The target is a signal transduction histidine kinase dimerisation/phosphoacceptor domain-containing protein from a Thermoplasmata archaeon.

Target sequence: MRKVIAFEELSLMKQNLSSVENGEGIFILDSSGNIIFTNKKAQEMYSYFWKEEIKRRLGKKKVVINKGKKKITIYPILEGNEIKLFFGLVRDEEEIKKMENKIKNLHKRFEIFRENMSHYFFNPLVIAKGYLDLLMEGELDEKEKENVEKVKEAIGRIEKVVKNIVLEGKIKE

Starting minibinder sequence: ELFSEEEKKKALEIGRILAGSVKNPEIREQFAEIFEELAEIGDPDLFAQIAALRVPAESEEQLRLALELARELIRRYRQ

Modelled complex:
Amino acid sequence: MRKVIAFEELSLMKQNLSSVENGEGIFILDSSGNIIFTNKKAQEMYSYFWKEEIKRRLGKKKVVINKGKKKITIYPILEGNEIKLFFGLVRDEEEIKKMENKIKNLHKRFEIFRENMSHYFFNPLVIAKGYLDLLMEGELDEKEKENVEKVKEAIGRIEKVVKNIVLEGKIKE
Amino acid sequence: ELFSEEEKKKALEIGRILAGSVKNPEIREQFAEIFEELAEIGDPDLFAQIAALRVPAESEEQLRLALELARELIRRYRQ
Repeated sequence: MRKVIAFEELSLMKQNLSSVENGEGIFILDSSGNIIFTNKKAQEMYSYFWKEEIKRRLGKKKVVINKGKKKITIYPILEGNEIKLFFGLVRDEEEIKKMENKIKNLHKRFEIFRENMSHYFFNPLVIAKGYLDLLMEGELDEKEKENVEKVKEAIGRIEKVVKNIVLEGKIKE
Repeated sequence: ELFSEEEKKKALEIGRILAGSVKNPEIREQFAEIFEELAEIGDPDLFAQIAALRVPAESEEQLRLALELARELIRRYRQ
């Protein structure tokens, strides 16, 4: 059975992806609070956070530090009850707001697109299928039955393409 | 710039920890495979991108979405 991604989870996916693509810095600390990994963006933004302040606040709960226009979020990663590492995200608040606006606009355009697909394609196709079903309830010869079934098959193919456009953004059956 | 051999060892250890913190065994195994692949690819930016998807995810639904995003990012990277 294929998974169906709810619109809310798709929205979260886009937000997470946009955050990564548009320059969040990351750093990883060992359980003692020593840096063991950083990416280029964290190195560029390094001057905006204080390592001693971070070490003092580390624990089993998420830590949020706001410094100027930078937001630092530190996630403890636990195995059972033991802290294994800390994962830090450094975000530029102005870039975050830009990405939030982009995501909001994408959601709005997607909602309009979905409504248009339903209005201009699914609804007429459902109506057409309904009249074909009524025809099949009547007295049809064998050729007429074959023609109706072929039209229903063609409608079904169109519906699959429209669903794939709406759900996956791809033109395919 | 790709991982050195020492950086690859660190990435593998970090990846095991990030995957191992996942409660659901199916999801845990899939993240473990992803982080092993990321260490072999050796691109620190791709590693960071996918770790940033994994870490904020809290529910099983969020973790499954993070898996799908991670696989899509790897797929795009390899093209």

All structures were computed rather than measured, and the effect of each sequence change was inferred from how a prediction model rated the interface.

The first candidate, Ala52Lys/Leu53Met, ranked about level with the starting design, which remained the running best. Binder Ala52, in helix 3, had only grazed the target. Lysine formed a salt bridge with target Glu24 and laid its chain against Ile26, Phe87 and Leu89. Meanwhile, binder position 53 lost its contact with target Asn16, so a gain and a loss may have cancelled.

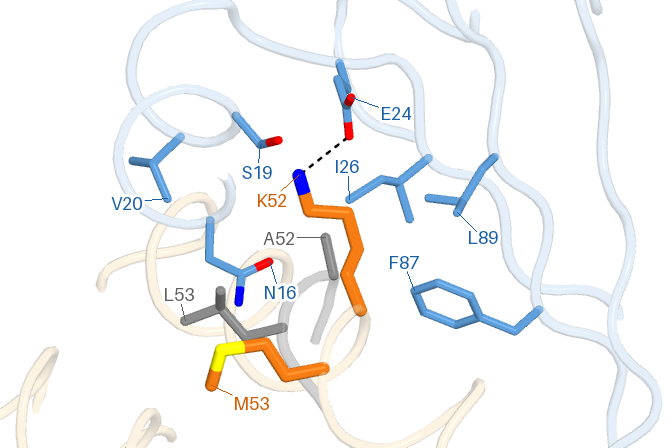
Ala52Lys/Leu53Met near target Asn16, Glu24, Ile26, Phe87 and Leu89, with old side chains gray, new ones orange and target residues blue. These views use one predicted model apiece and draw its polar contacts as dashes; a bond that most other predictions lack is treated as absent in the text.

Leu18Phe/Leu53Phe left predicted binding essentially unchanged. In binder helix 1, Leu18 had rested on target Ile77, and the larger ring also reached Ile28, Leu85 and Phe87. Binder position 53 traded target Asn16 for Leu17, while binder Ile14 lost target Ile28. The aromatic rings were accommodated, but broader contact brought no net benefit.

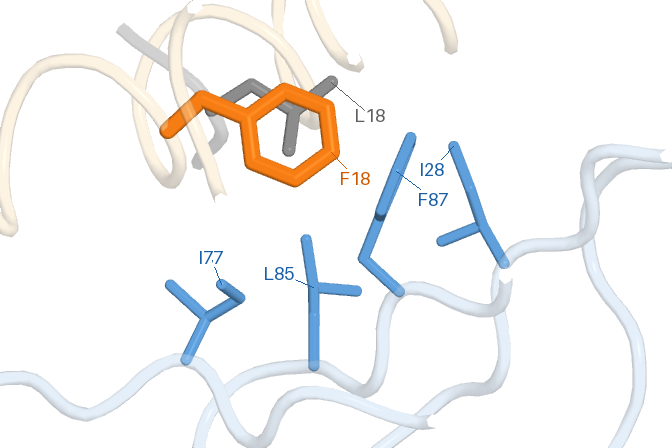
Leu18Phe beside target Ile28, Ile77, Leu85 and Phe87.

Ile14Glu/Pro56Trp ranked lower, and the model could not place it reliably. Binder Ile14 had sat against target Ile28 and Ile36, and binder Pro56 against target Tyr75. A charge on a hydrophobic patch is costly because it sheds water without finding a partner, although the bulky tryptophan could also have been responsible.

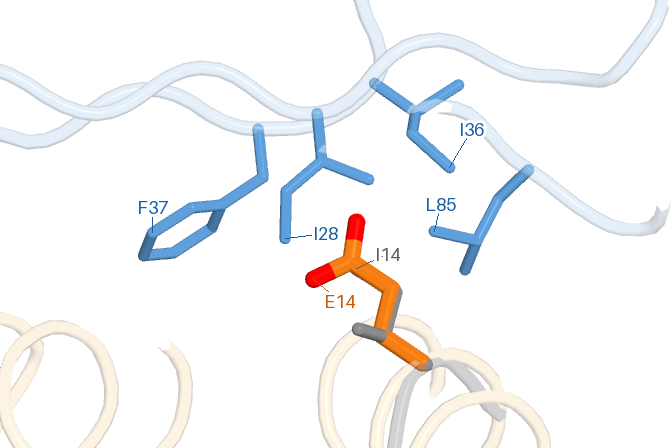
Ile14Glu, laid onto the earlier pose, near target Ile28, Ile36, Phe37 and Leu85.

Phe47Ser/Ala52Pro/Val55Phe was less likely to bind, by the model, and had no dependable pose. Binder Val55 had nestled among target Tyr75, Ile77 and Phe87, where a ring may not fit. Proline could have disrupted helix 3, and replacing binder Phe47, which had no stable target contact, may have weakened the binder's own core.

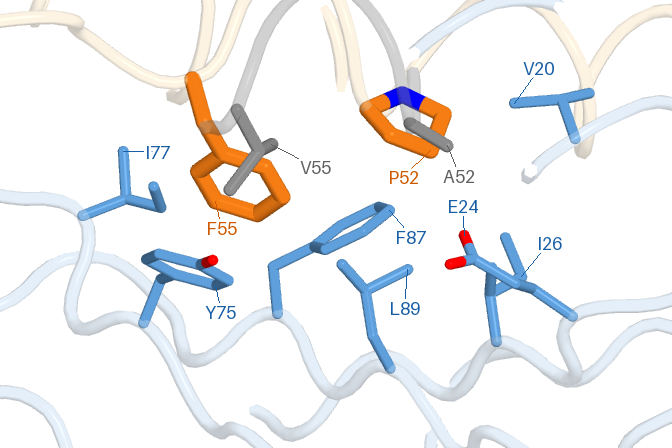
Val55Phe and Ala52Pro on the earlier pose, near target Ile26, Tyr75, Ile77 and Phe87.

Ala51Gln/Leu53Asn/Val55Leu also came out behind in the prediction, with its placement uncertain. Binder Ala51 and Val55 had both touched target Phe87, and binder Leu53 had met target Asn16. Adding polar groups and enlarging the side chains beside Phe87 plausibly spoiled a close hydrophobic fit.

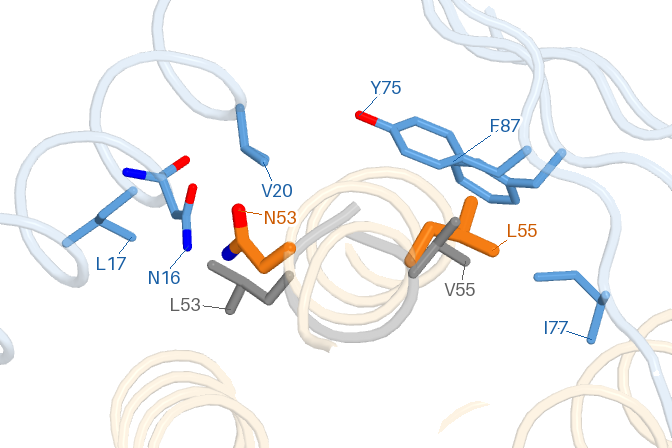
Val55Leu and Leu53Asn on the earlier pose, near target Asn16, Tyr75, Ile77 and Phe87.

Pro44Leu/Val55Leu was a predicted loss, again without a trustworthy pose. Binder Pro44 had only brushed target Phe37, but proline often suits the start of a helix. The recurrence of Val55Leu suggested that even a modest enlargement against target Tyr75, Ile77 and Phe87 was unwelcome, though it was never tested alone.

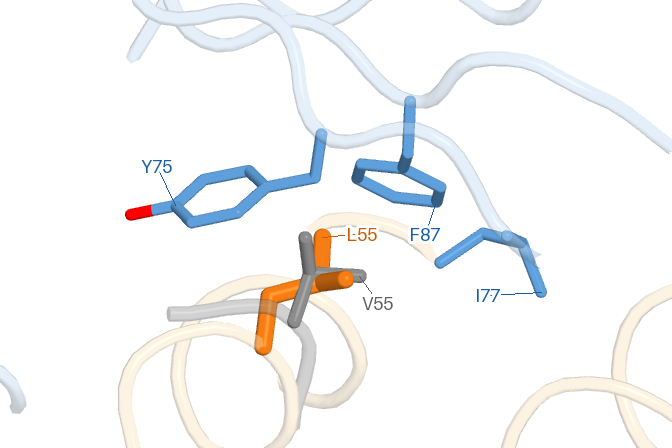
Val55Leu beside target Tyr75, Ile77 and Phe87.

Val55Trp/Gln62Met was predicted to bind more weakly, and the model settled on no convincing arrangement. Binder Gln62, in helix 4, had made no lasting target contact. The likelier cause was therefore tryptophan, crowded into the space that valine had filled among the target's strand residues.

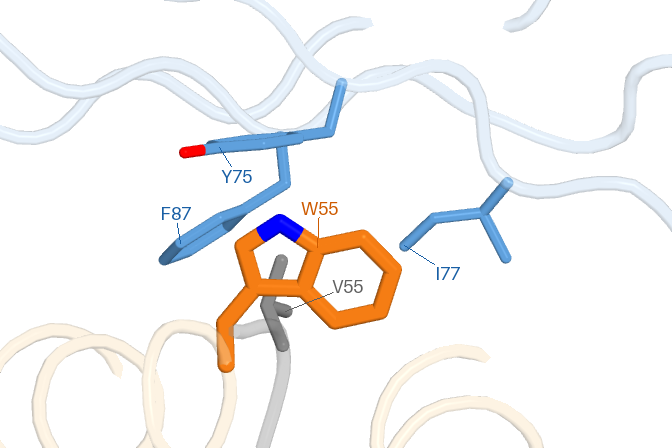
Val55Trp beside target Tyr75, Ile77 and Phe87.

Glu1Ser/Leu53Met/Pro56Leu ranked far higher and became the running best. Binder position 1 stayed clear of the target, Met53 moved from target Asn16 to Leu17, and Leu56 kept proline's contact with target Tyr75. Elsewhere, binder Ala48 met target Phe37, binder Ala52 met target Phe87, and binder Gln49 hydrogen-bonded to target Glu21.

Unlike proline, leucine has a backbone NH to donate within a helix, so it may have helped helix 3 seat itself. Leu53Met had already appeared without a net gain, which hinted at position 56, but no candidate separated the three substitutions.

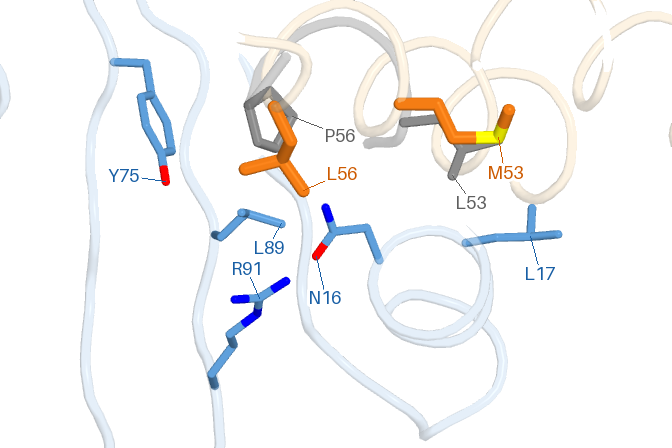
Pro56Leu and Leu53Met near target Asn16, Leu17, Tyr75 and Leu89.

Ile14Leu/Ile34Val fell behind this new running best in the prediction. Leucine at binder position 14 touched target Ile28, Ile36 and Phe37 just as isoleucine had, and position 34, in binder helix 2, remained off the interface. The contacts did not explain the loss, which could have reflected side-chain shape or packing inside the binder.

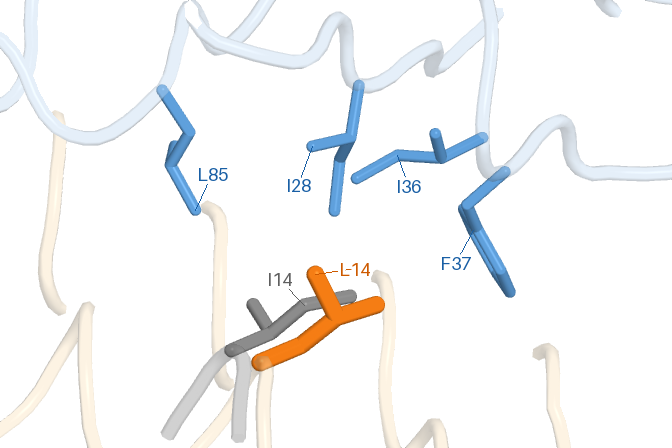
Ile14Leu near target Ile28, Ile36, Phe37 and Leu85.

For Asp45Gln/Gln62Ile/Leu65Phe, the model predicted weaker binding. Binder Gln45, like the aspartate, only skimmed the target. In binder helix 4, position 62 spread from target Met13 to include Leu10 and Leu17, while position 65 shifted from target Leu10 and Met13 to Lys14 and Leu17. The hydrogen bond from binder Gln49 to target Glu21 disappeared. Extra hydrophobic contact on this target helix seemed to rearrange the fit without improving it.

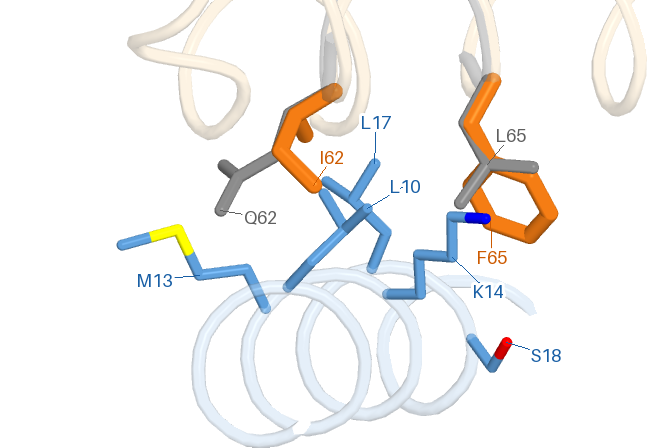
Leu65Phe and Gln62Ile near target Leu10, Met13, Lys14 and Leu17, with the old binder laid onto the new pose.

Leu18Ile/Asp45Trp produced a large predicted loss and no credible pose. Binder Leu18 had lain against target Ile77, and isoleucine, which branches closer to the backbone, may have reached it poorly. Binder Asp45 had been near target Asn39 and Lys40, a polar spot probably ill suited to a large aromatic ring.

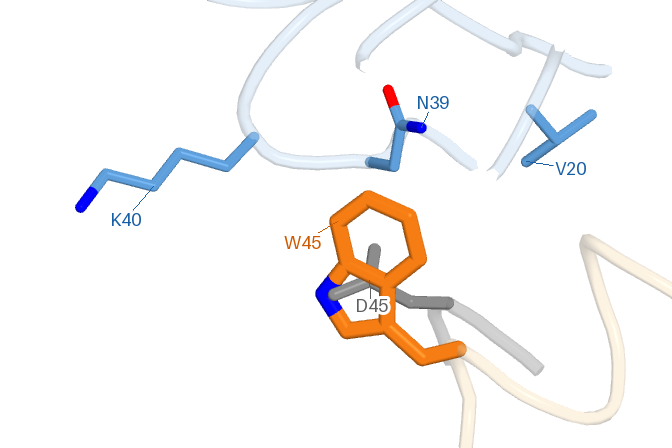
Asp45Trp near target Val20, Asn39 and Lys40.

Ala52Lys/Leu65Tyr was predicted to bind more tightly and took over as the running best. Binder Ala52 had been touching target Val20 and Phe87. Lysine ran along target Phe87 and Leu89, formed a salt bridge with Glu24 and hydrogen-bonded to Ser19, although it also approached the positively charged Arg91. Its hydrocarbon chain and charged tip suited a hydrophobic surface with an acidic rim.

Binder Tyr65 exchanged leucine's packing on target Leu10 and Met13 for a hydrogen bond to the backbone of target Glu9, while binder Gln49 and Gln62 lost their links to target Glu21 and Met13. Ala52Lys had earlier been part of a neutral pair, so the gain may have depended on tyrosine or on the altered background.

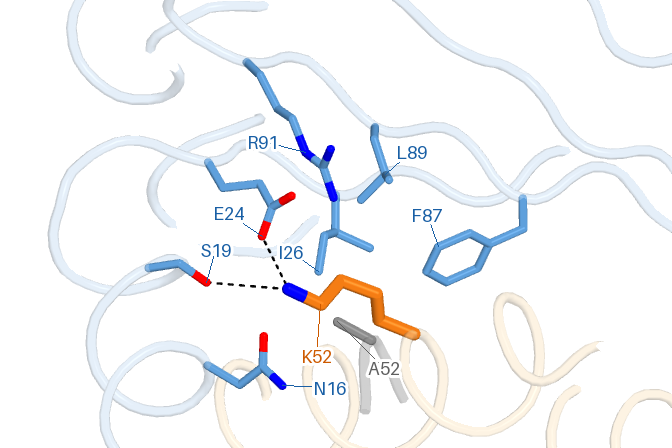
Ala52Lys among target Ser19, Glu24, Phe87, Leu89 and Arg91.

Asp43Glu/Asp45Glu came out ahead in the prediction and was carried forward as the running best. Binder position 43, in a loop, had no steady target contact before or after. At binder position 45, aspartate had hardly reached the target, whereas glutamate lay against target Glu21 and Asn39 and hydrogen-bonded to Asn39 and the backbone of Lys40. One more methylene group apparently brought the carboxylate within range, making this the likelier contributor, even as binder Ile14 lost touch with target Phe37.

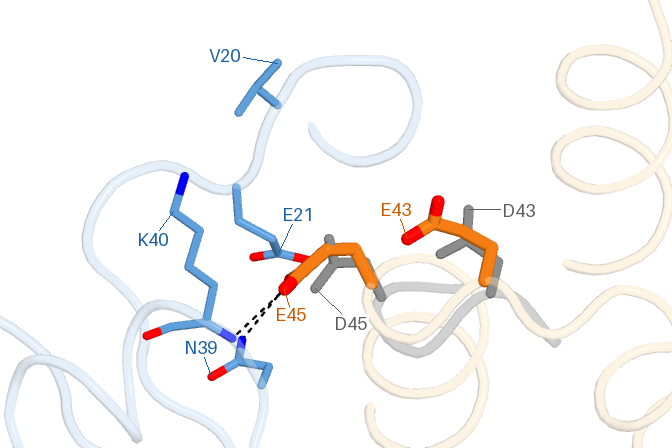
Asp45Glu and Asp43Glu, with target Val20, Glu21, Asn39 and Lys40.

With Leu18Val/Met53Ile, the design ranked lower. Binder Ile53 sat more firmly on target Leu17 than methionine had, but the shorter Val18 retained only glancing contact with target Ile77 and Leu85. Lost reach at position 18 was a plausible cause, and both new residues were also β-branched, a shape that helices favor less.

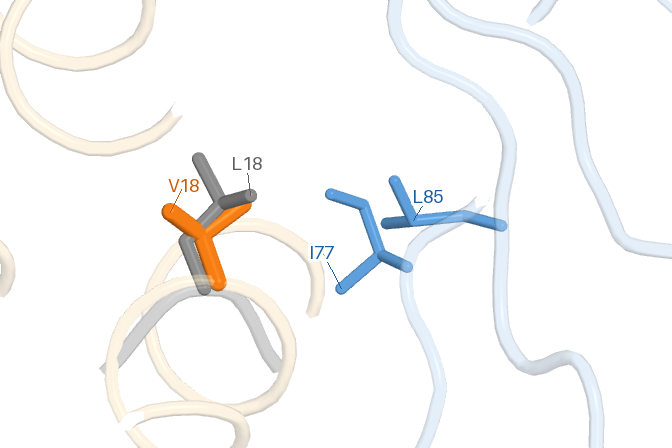
Leu18Val beside target Ile77 and Leu85.

Leu18Met/Glu72Lys made no appreciable difference to the prediction, so the running best stood. Binder Met18 leaned on target Phe87 in place of Ile77, and the charge reversal at binder position 72 lay outside the interface. Like phenylalanine earlier, methionine seemed long enough to find a hydrophobic partner.

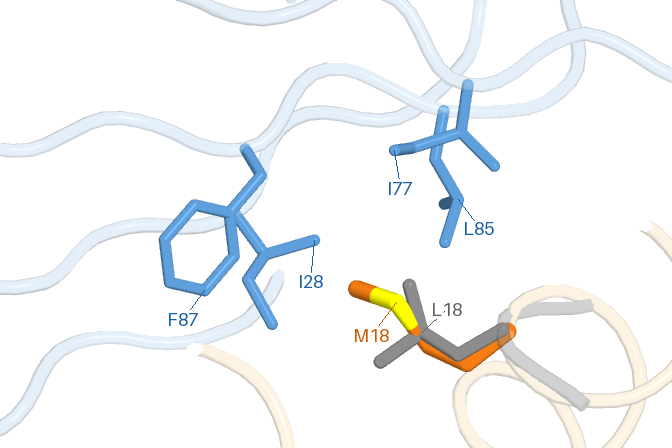
Leu18Met near target Ile28, Ile77, Leu85 and Phe87.

The model rated Leu18Ile/Ala48Leu less likely to bind. Binder Ile18 loosened the contact with target Ile77, much as valine had. Binder position 48 kept target Ile26 and Phe37 and added Ile28, Thr38 and Asn39, and further contacts appeared around target Ile36 and Phe37. These additions did not rescue the candidate, perhaps because position 18 mattered more, or because leucine crowded a site that suited alanine.

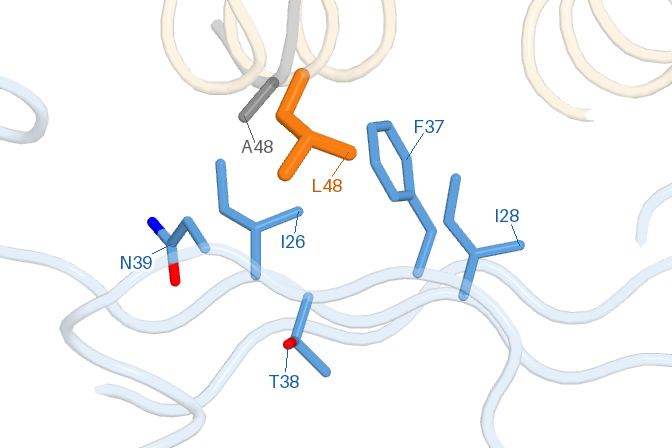
Ala48Leu among target Ile26, Ile28, Phe37, Thr38 and Asn39.

Ile14Leu/Leu56Ile was a predicted loss. Binder Leu14 again preserved the contacts with target Ile28 and Ile36. Binder position 56, which by now touched target Tyr75 and Leu89, kept Tyr75 but swapped Leu89 for Asn16, and binder Lys52 came off target Ile26. Poorer packing along helix 3 may have contributed, although this was also the second loss involving Ile14Leu.

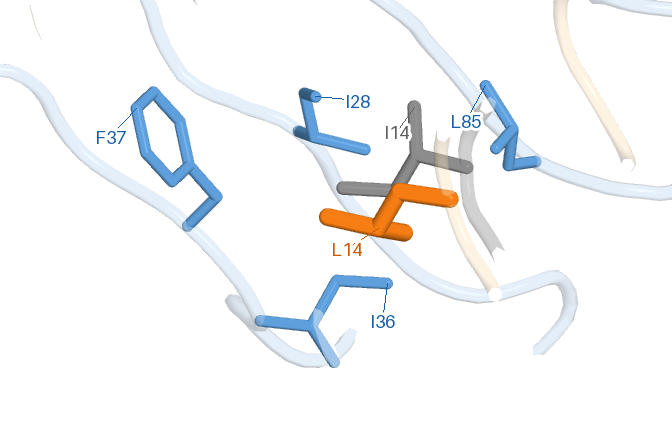
Ile14Leu beside target Ile28, Ile36, Phe37 and Leu85.

Ser21Asp/Val55Ser ranked far lower. Serine at binder position 55 kept target Phe87 but gave up Tyr75 and Ile77. At binder position 21, where serine had just grazed target Ile77 and Leu78, aspartate pressed against Ile77. The pair thus removed hydrophobic packing and brought a charge to the same patch, and both probably hurt.

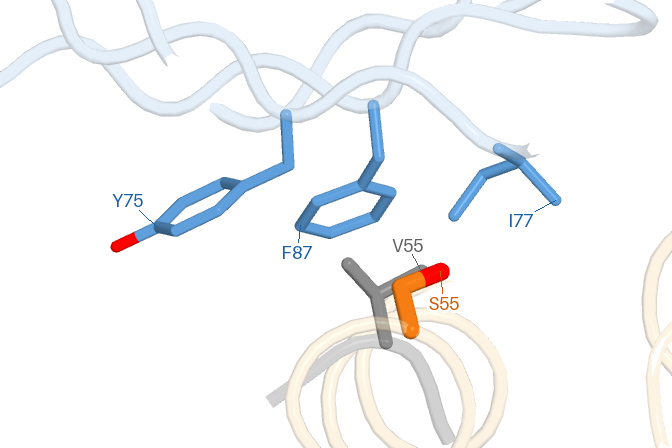
Val55Ser beside target Tyr75, Ile77 and Phe87.

The best design overall carried Glu1Ser/Asp43Glu/Asp45Glu/Ala52Lys/Leu53Met/Pro56Leu/Leu65Tyr. It ranked far higher than the start, and its interface was predicted with confidence.

Final sequence: SLFSEEEKKKALEIGRILAGSVKNPEIREQFAEIFEELAEIGEPELFAQIAKMRVLAESEEQLRYALELARELIRRYRQ

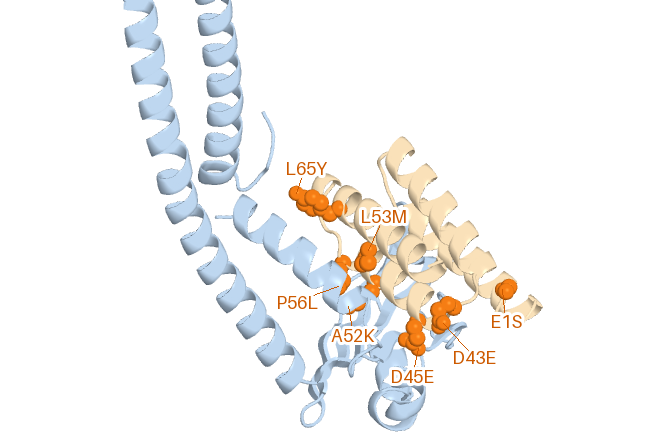
The final complex, with the target pale blue, the binder pale orange and side chains that differ from the start as orange spheres.

Taken together, the predictions favored a close hydrophobic fit to the target's strands, although every lesson came from combined substitutions. Binder Val55 suited target Tyr75, Ile77 and Phe87, and every candidate with a larger or polar residue there lost ground. Binder Ile14 was preferred against target Ile28 and Ile36, while binder Ile17 covered target Lys84 and Leu85. Position 18 called for a long hydrophobic side chain, with leucine, methionine and phenylalanine all tolerated. The favored helix 3 had a small Ala48 against target Ile26 and Phe37, and Leu56 against target Tyr75 and Leu89.

At the edges, the predictions favored long, charged side chains that reached polar partners: binder Glu45 for target Asn39 and the Lys40 backbone, and binder Lys52 for target Glu24. They weighed against charges on the hydrophobic patch, proline within helix 3, β-branching at position 18, tryptophan at position 45, and bulk that merely added contacts.